Student: The target is an IS200/IS605 family transposase from Chloroflexota: MPFWRLYYHIVWATYNREPLIAPELEKELYGYLTGKAVALESILHAIGGTPDHVHVVVSVPPKVALATFIGMLKGSSSYHVNHLPGAAGNFGWQDEYGVVSFAERHLPQVIRYVQRQKEHHQTGQLWDLLEHVGETSPDSQSSA

The starting design is a 64-residue minibinder: SELRRELEELLRQLREAGGGNSEEVAAAGDITILHVSSEAIKEKLIDFFEDMLREAEEEERRAQ

Predicted starting complex, target first:
Amino acid sequence: MPFWRLYYHIVWATYNREPLIAPELEKELYGYLTGKAVALESILHAIGGTPDHVHVVVSVPPKVALATFIGMLKGSSSYHVNHLPGAAGNFGWQDEYGVVSFAERHLPQVIRYVQRQKEHHQTGQLWDLLEHVGETSPDSQSSA
Amino acid sequence: SELRRELEELLRQLREAGGGNSEEVAAAGDITILHVSSEAIKEKLIDFFEDMLREAEEEERRAQ
């Protein structure tokens, strides 16, 4: 059990805040980030975001420097995306990031808000989805 | 409630924090903003906590 009771919400954005995370890329990117977090001995509780930023909710062991963890996630994922078949090679992250720590009692609520990041973009996809009766789109990837 | 007050204080501190790269930016209750490296990131965090605050306020009204 990796319980040091350390829970982090980490946020960072794409280079120049361009909407680089298209729907098809999102699945690959989030899967890669999840696998990388596990490889760094961490527990990823949630991942979400929009075409221009990512939120990660994670427990990181105290022996892993948080800045190193974040640098590894961002650096390796950028490289991975740029080397996918058919990649344009223009994917990048801004250097900036934010880190919030919080107590375990807030974990369910933080996870829910991270998952709601996609709902905040549903209005931008509403007209594209009018052909789908009774559907709530979980993402906004169609615009890229 | 306690969450609402924590979020209000957290947001006050976050908005008062200097622009640009900052560490140990704000803390209230069980929530600590450890690092904010740009104004753009600060705005994303403000939006996030404002959403949490709105829900906490709604919960308080429904509980009354």

How does it sit on the target?

Tutor: All the structures and outcomes here are computed predictions, with no experiment behind them. Binder residues 30 to 37 run alongside a target strand, making backbone hydrogen bonds to the target's Ala103, Ser101, Val99 and Tyr97. The binder's second helix lays Ile41, Leu45, Phe48, Phe49 and Met52 across a largely nonpolar surface that includes target Val11, Val100 and Tyr113. The binder's Glu2, Glu6 and Asp30 form salt bridges with target Arg105, and its Glu55 with target Arg112 and Arg116. Each variant is made from the best design so far, which we call the template.

Student: Binder Val36, on the strand, only grazes target Tyr97. What does V36K do?

Tutor: Computed binding goes down sharply, and no reliable bound arrangement emerges. That faint contact hardly explains it. Valine favors strands and may support the binder's own fold in a way lysine cannot.

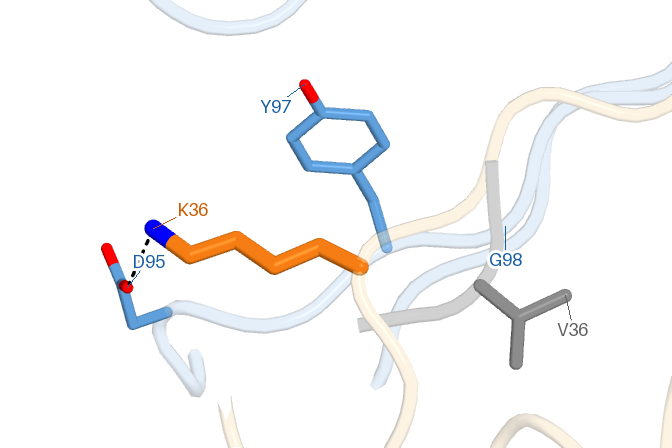
V36K near target Asp95, Tyr97 and Gly98, with the old side chain gray, the new one orange and target residues blue. In every panel, a dashed line is a polar contact in that particular model; a bond that most other predictions lack is treated as absent in the text.

Student: In the adjoining loop, binder Ser38 rests against target Glu96. How does S38E fare?

Tutor: The modelled interface deteriorates greatly, leaving the binder's placement uncertain. A likely reason is repulsion between the new glutamate and Glu96.

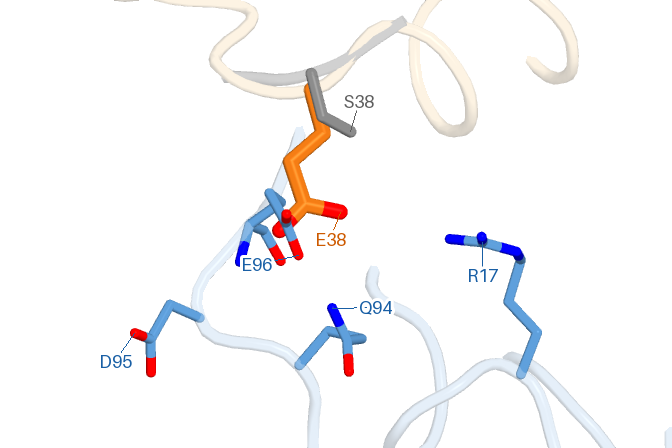
S38E laid onto the template's pose, near target Arg17, Gln94, Asp95 and Glu96.

Student: Binder Leu34 touches target Tyr8, Val99 and Ser101 from the strand. What about L34V?

Tutor: Computed binding is essentially unchanged, and the template stays. Valine gives up Tyr8 but keeps the other contacts and the backbone hydrogen bond to Val99, which suggests that a smaller aliphatic side chain suffices here.

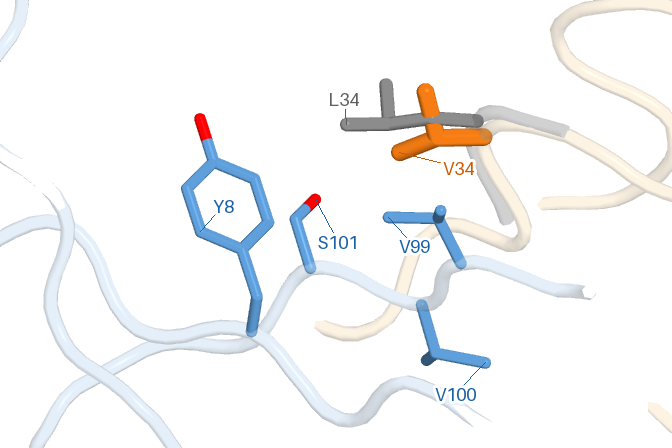
L34V beside target Tyr8, Val99, Val100 and Ser101.

Student: I33V and L45M come together. The binder's strand residue Ile33 touches target Val100, and its helix residue Leu45 touches target Val11 and Val100. What happens?

Tutor: The modelled interface improves, and this variant becomes the template. Val33 only brushes target Val99 and Val100, while Met45 keeps leucine's partners and adds target Gly98 and Val99. The shorter and longer side chains may fit well together, but neither replacement can be credited alone.

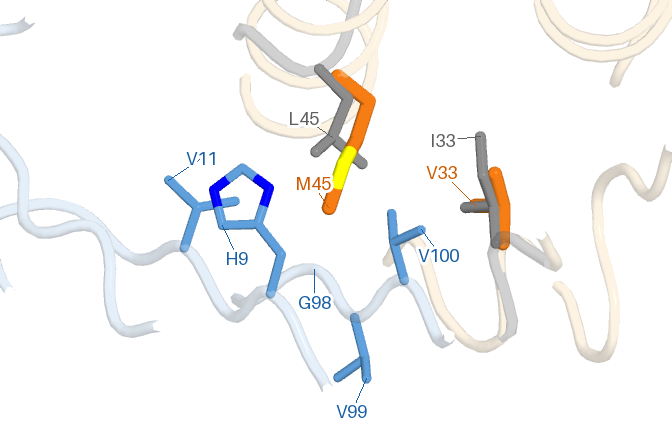
I33V and L45M with target His9, Val11, Gly98, Val99 and Val100.

Student: On the same helix, binder Phe48 lies against target His9, Val110 and Tyr113. What follows from F48M?

Tutor: It is expected to enhance affinity, so Met48 joins the template. It touches His9 and Tyr113. Elsewhere, binder Leu3 gains contact with target His106 and Gln109, binder Glu2 regains its salt bridge to target Arg105, and binder Met45 leaves target Val11. A flexible side chain may let the whole binder settle differently than the rigid ring allows.

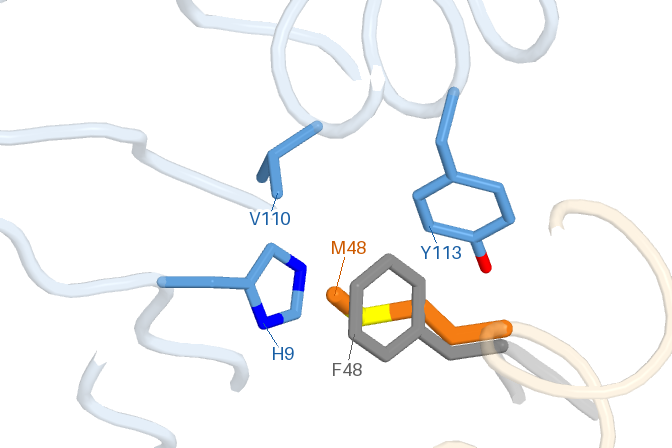
F48M beside target His9, Val110 and Tyr113.

Student: Binder Val36 still makes only glancing contact with target Tyr97. How does V36K do on this template?

Tutor: Computed binding goes down steeply, with no dependable placement for the binder. The replacements adopted so far apparently do nothing to accommodate lysine here.

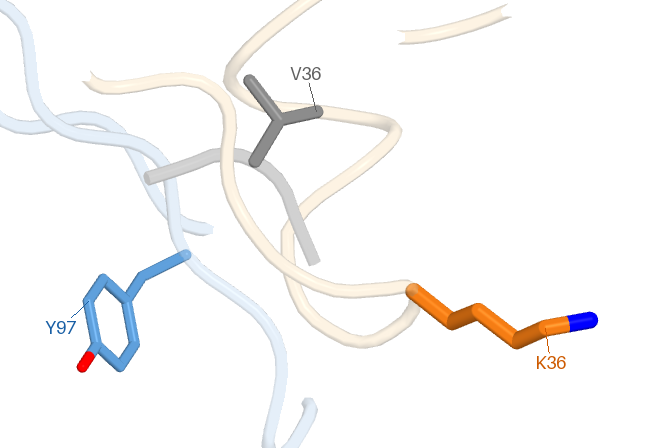
V36K superimposed on the template's pose, near target Tyr97.

Student: Binder Ile41, early in the second helix, sits against target Val11 and Tyr97. What does I41E do?

Tutor: It is expected to reduce affinity greatly, and the prediction settles on no clear complex. Burying a carboxylate against these side chains probably strips it of water without offering a compensating charge.

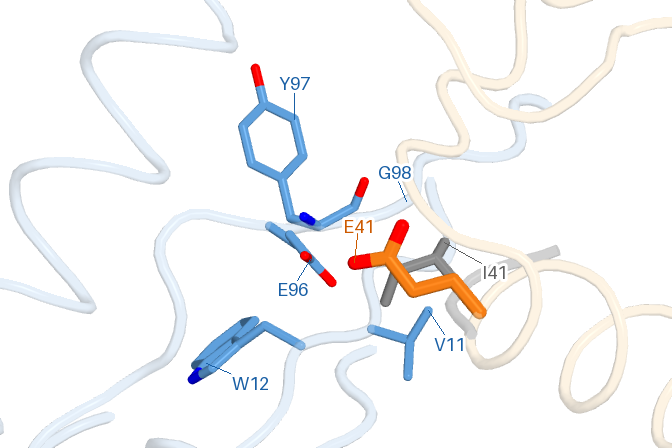
I41E laid onto the template's pose, near target Val11, Trp12, Glu96 and Tyr97.

Student: And I41W, replacing that same isoleucine against Val11 and Tyr97?

Tutor: The modelled interface deteriorates severely. Tryptophan keeps both partners and adds target Trp12 and Glu96, so the contacts alone don't explain the loss. The ring may be too bulky to fit without strain.

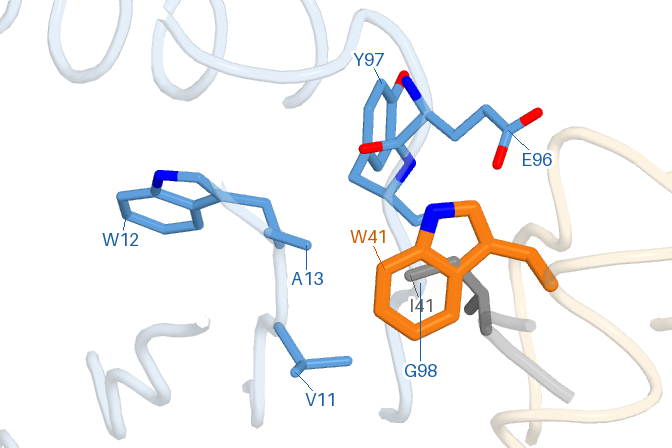
I41W among target Val11, Trp12, Ala13, Glu96, Tyr97 and Gly98.

Student: Farther along the helix, binder Glu55 forms salt bridges with target Arg112 and Arg116. How does E55F turn out?

Tutor: Computed binding goes down by a wide margin. The ring lies against target Arg112, Tyr113 and Arg116 but cannot pair with a charge. Binder Asp51 also loses its bridge to Arg116, and binder Met52 leaves target Gln109 and Val110. A bridge gained between binder Lys44 and target Asp52 seems too little to compensate.

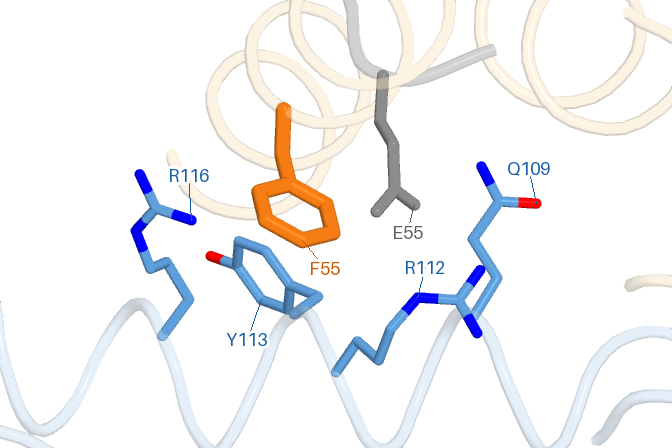
E55F beside target Gln109, Arg112, Tyr113 and Arg116.

Student: The binder's loop residue Asp30 touches target Ala103 and pairs with Arg105, while its helix residue Asp51 touches target Tyr113 and pairs with Arg116. What about D30K with D51Q?

Tutor: Together they are expected to reduce affinity drastically, and no trustworthy bound structure results. Lysine probably repels Arg105, and glutamine cannot form a salt bridge with Arg116, but their shares of the loss can't be separated.

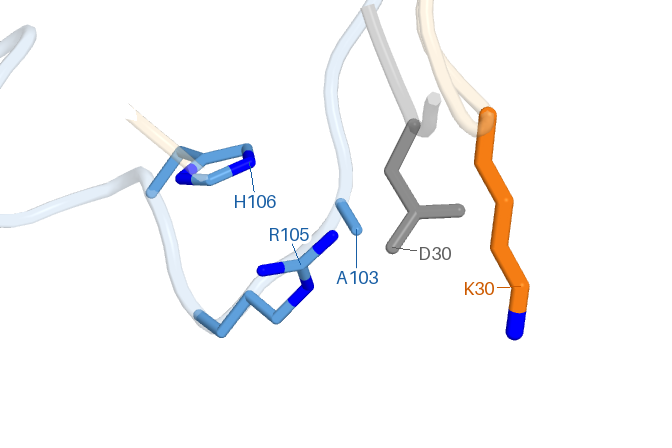
D30K overlaid on the template's pose, near target Ala103, Arg105 and His106.

Student: Back on the strand, binder Leu34 meets target Tyr8, Val99 and Ser101. What does L34F bring?

Tutor: The modelled interface deteriorates. Phenylalanine keeps the same partners and the backbone hydrogen bond, so the contacts give no explanation. Since valine is tolerated in the starting design, the ring's bulk or shape may be the trouble.

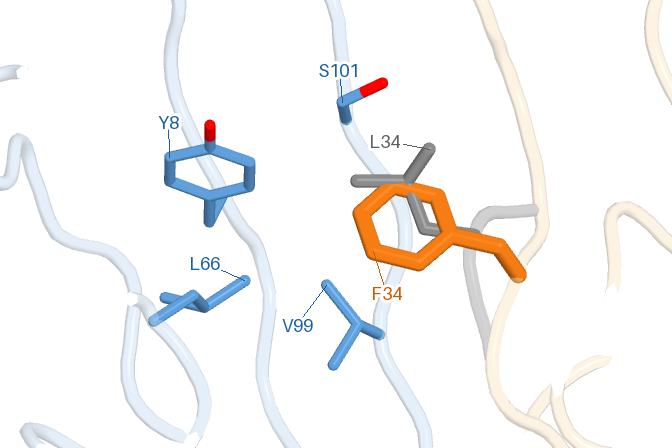
L34F with target Tyr8, Leu66, Val99 and Ser101.

Student: Binder Asp30 has a backbone hydrogen bond to target Ala103 and a salt bridge to target Arg105. How does D30E compare?

Tutor: Computed binding holds about level, and the template keeps aspartate. Glutamate preserves both interactions, suggesting that negative charge matters more here than exact length.

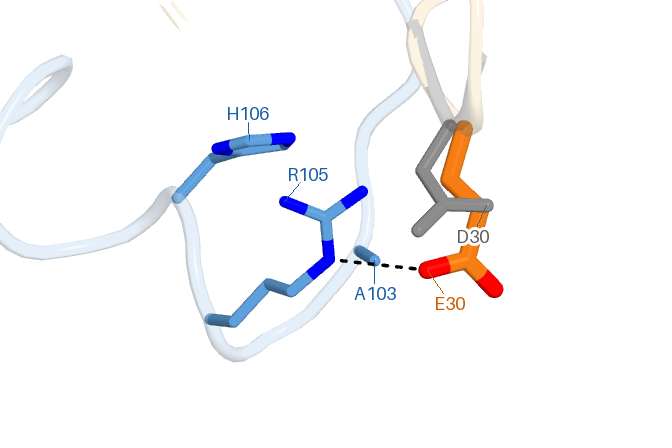
D30E beside target Ala103, Arg105 and His106.

Student: I31L and L34V both alter the binder's strand, where Ile31 touches target His106 and Leu34 touches target Tyr8, Val99 and Ser101. What is the result?

Tutor: The modelled interface deteriorates markedly. Leu31 touches target Phe102 as well as His106, while Val34 keeps only Val99. Binder Met52 gains target Tyr113, but the binder's Ile41, Met45 and Asp51 lose, respectively, target Val11, Val99 and the Arg116 salt bridge. L34V is neutral in the starting design, which casts suspicion on I31L, though the background differs.

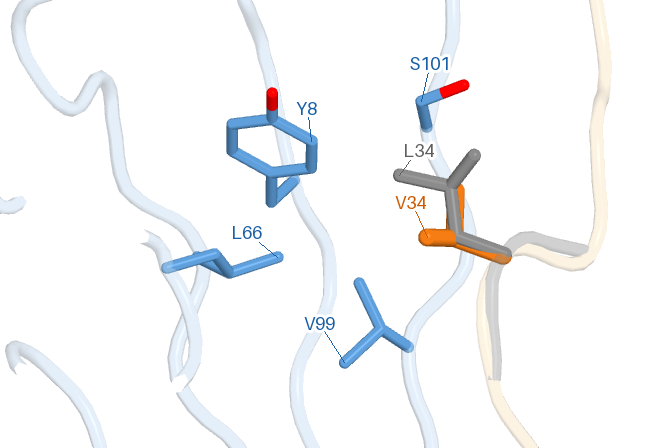
L34V near target Tyr8, Leu66, Val99 and Ser101.

Student: What about E55Y, where the binder's glutamate pairs with target Arg112 and Arg116?

Tutor: This replacement is expected to reduce affinity. Tyrosine merely rests on Arg116, and binder Asp51 loses its salt bridge there too. As with phenylalanine, aromatic contact seems a poor substitute for charge pairing, although this loss is smaller.

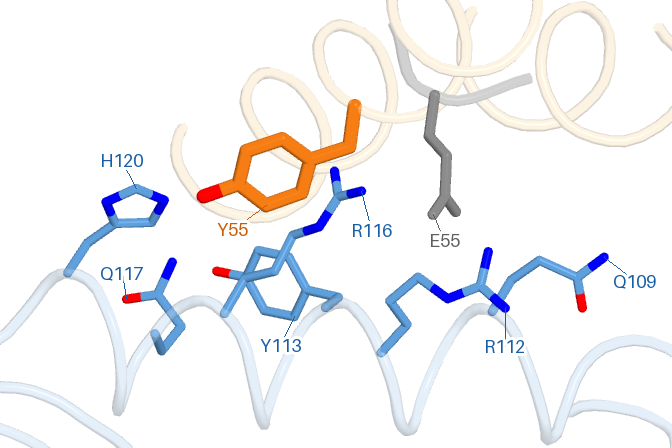
E55Y with nearby target residues, including Arg112, Tyr113 and Arg116.

Student: Binder Met45 reaches from the helix to target Gly98, Val99 and Val100. How does M45D fare?

Tutor: Computed binding goes down heavily, and the binder has no well-defined position. A short, charged aspartate is probably ill suited to covering this nonpolar stretch of strand.

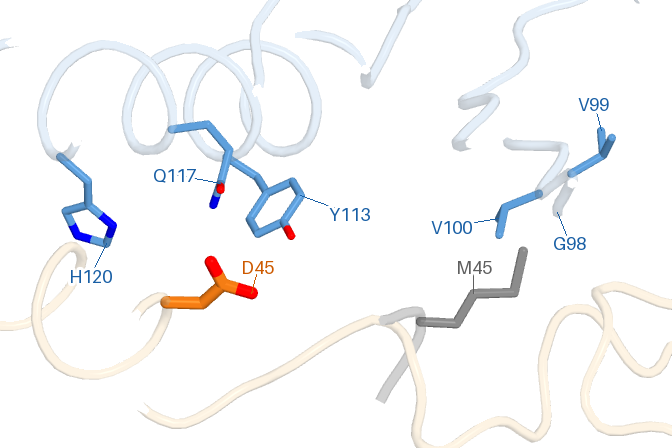
M45D laid onto the template's pose, with target residues including Gly98, Val99 and Val100.

Student: Binder Ile31 leans on target His106. What does I31L do by itself?

Tutor: The modelled interface deteriorates greatly, so this replacement could account for the loss when paired with L34V. Leucine still touches His106, leaving the cause unclear. Isoleucine branches closer to the backbone, which may better support the strand.

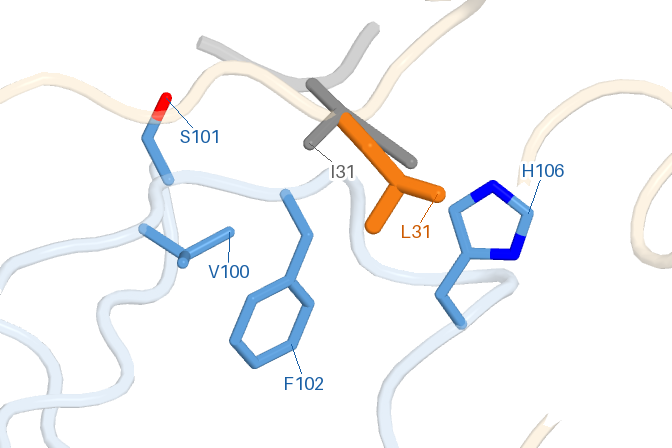
I31L beside target Val100, Ser101, Phe102 and His106.

Student: M45L puts the starting leucine back where binder Met45 touches target Gly98, Val99 and Val100. What happens?

Tutor: Computed binding goes up, and this variant becomes the template. Leu45 touches only Val100, so broader contact isn't the reason. With Met48 present, the less flexible leucine may fit more neatly. The earlier paired gain might therefore come from I33V, but no variant tests it alone.

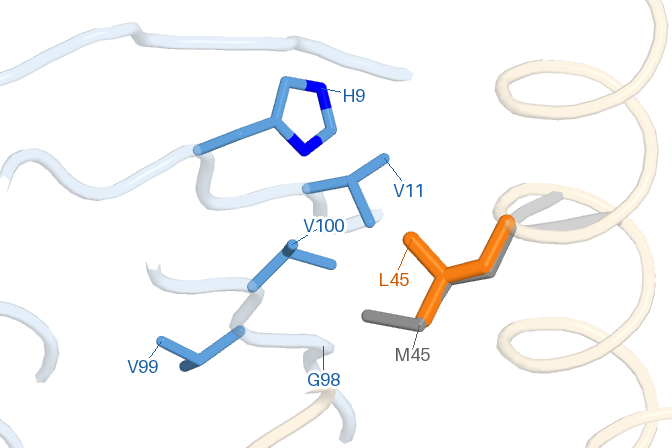
M45L with target His9, Val11, Gly98, Val99 and Val100.

Student: With Leu45 restored, binder Val36 just skims target Tyr97. How does V36K do here?

Tutor: It is expected to reduce affinity sharply, and no convincing complex appears. The same result across different templates suggests a need of the position itself, perhaps for the binder's own packing.

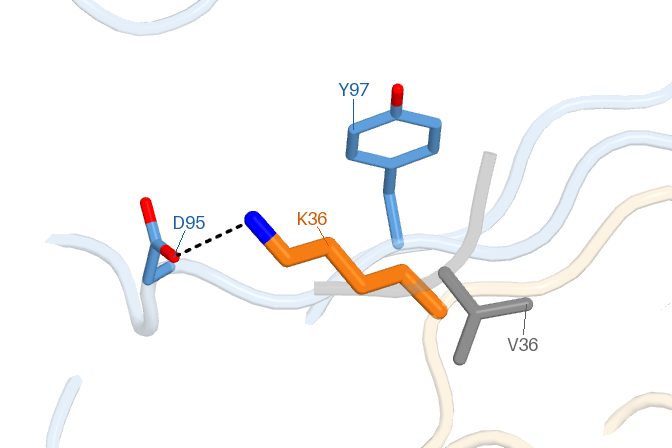
V36K near target Asp95 and Tyr97.

Student: And I41E on this template, where binder Ile41 contacts target Val11 and Tyr97?

Tutor: The modelled interface deteriorates severely, with the binder's position unresolved. Again, the likely cost is a charge in a nonpolar site.

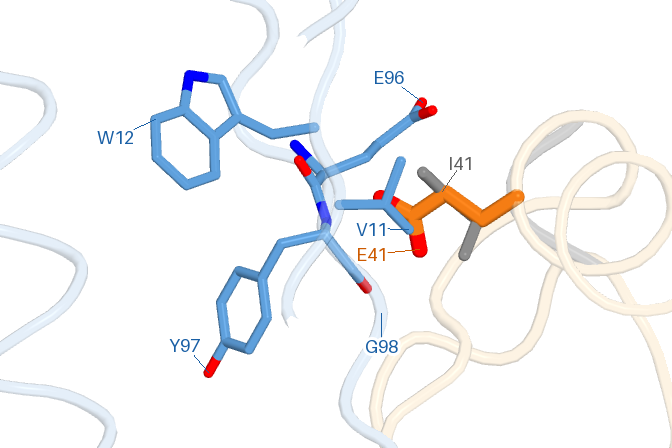
I41E superimposed on the template's pose, near target Val11, Trp12, Glu96 and Tyr97.

Student: Which design comes out best overall?

Tutor: The current template, carrying I33V and F48M, with position 45 back to leucine. Its computed binding is far above the starting design's, and its interface is predicted with confidence. Its sequence is: SELRRELEELLRQLREAGGGNSEEVAAAGDITVLHVSSEAIKEKLIDMFEDMLREAEEEERRAQ

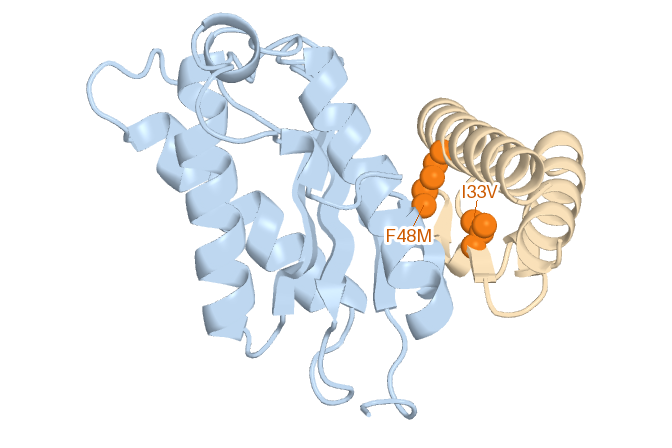
The whole final complex, with the target pale blue, the binder pale orange and the side chains changed by I33V and F48M as orange spheres.

Student: What does this target want from a binder?

Tutor: The predictions favor backbone pairing along target Tyr97 to Ala103, with the binder's Ile31 against target His106, valine retained at 36, and leucine or possibly valine at 34. Serine suits binder position 38, beside target Glu96. Valine at 33 belongs to the best design, though its own contribution is unproven.

On the binder's helix, they favor medium-sized nonpolar side chains: Ile41 on target Val11 and Tyr97, Leu45 on target Val100, and Met48 on target His9, Val110 and Tyr113. Around that core they favor acidic binder residues, with aspartate or glutamate at 30 facing target Arg105, Glu55 facing target Arg112 and Arg116, and probably Asp51 sharing Arg116.

They disfavor lysine at binder position 36, acids at 38, 41 or 45, aromatic rings at 34, 41 or 55, leucine at 31, and removing the acids at 30 and 51 together. In these models, suitable shape and charge appear to matter more than touching additional target residues.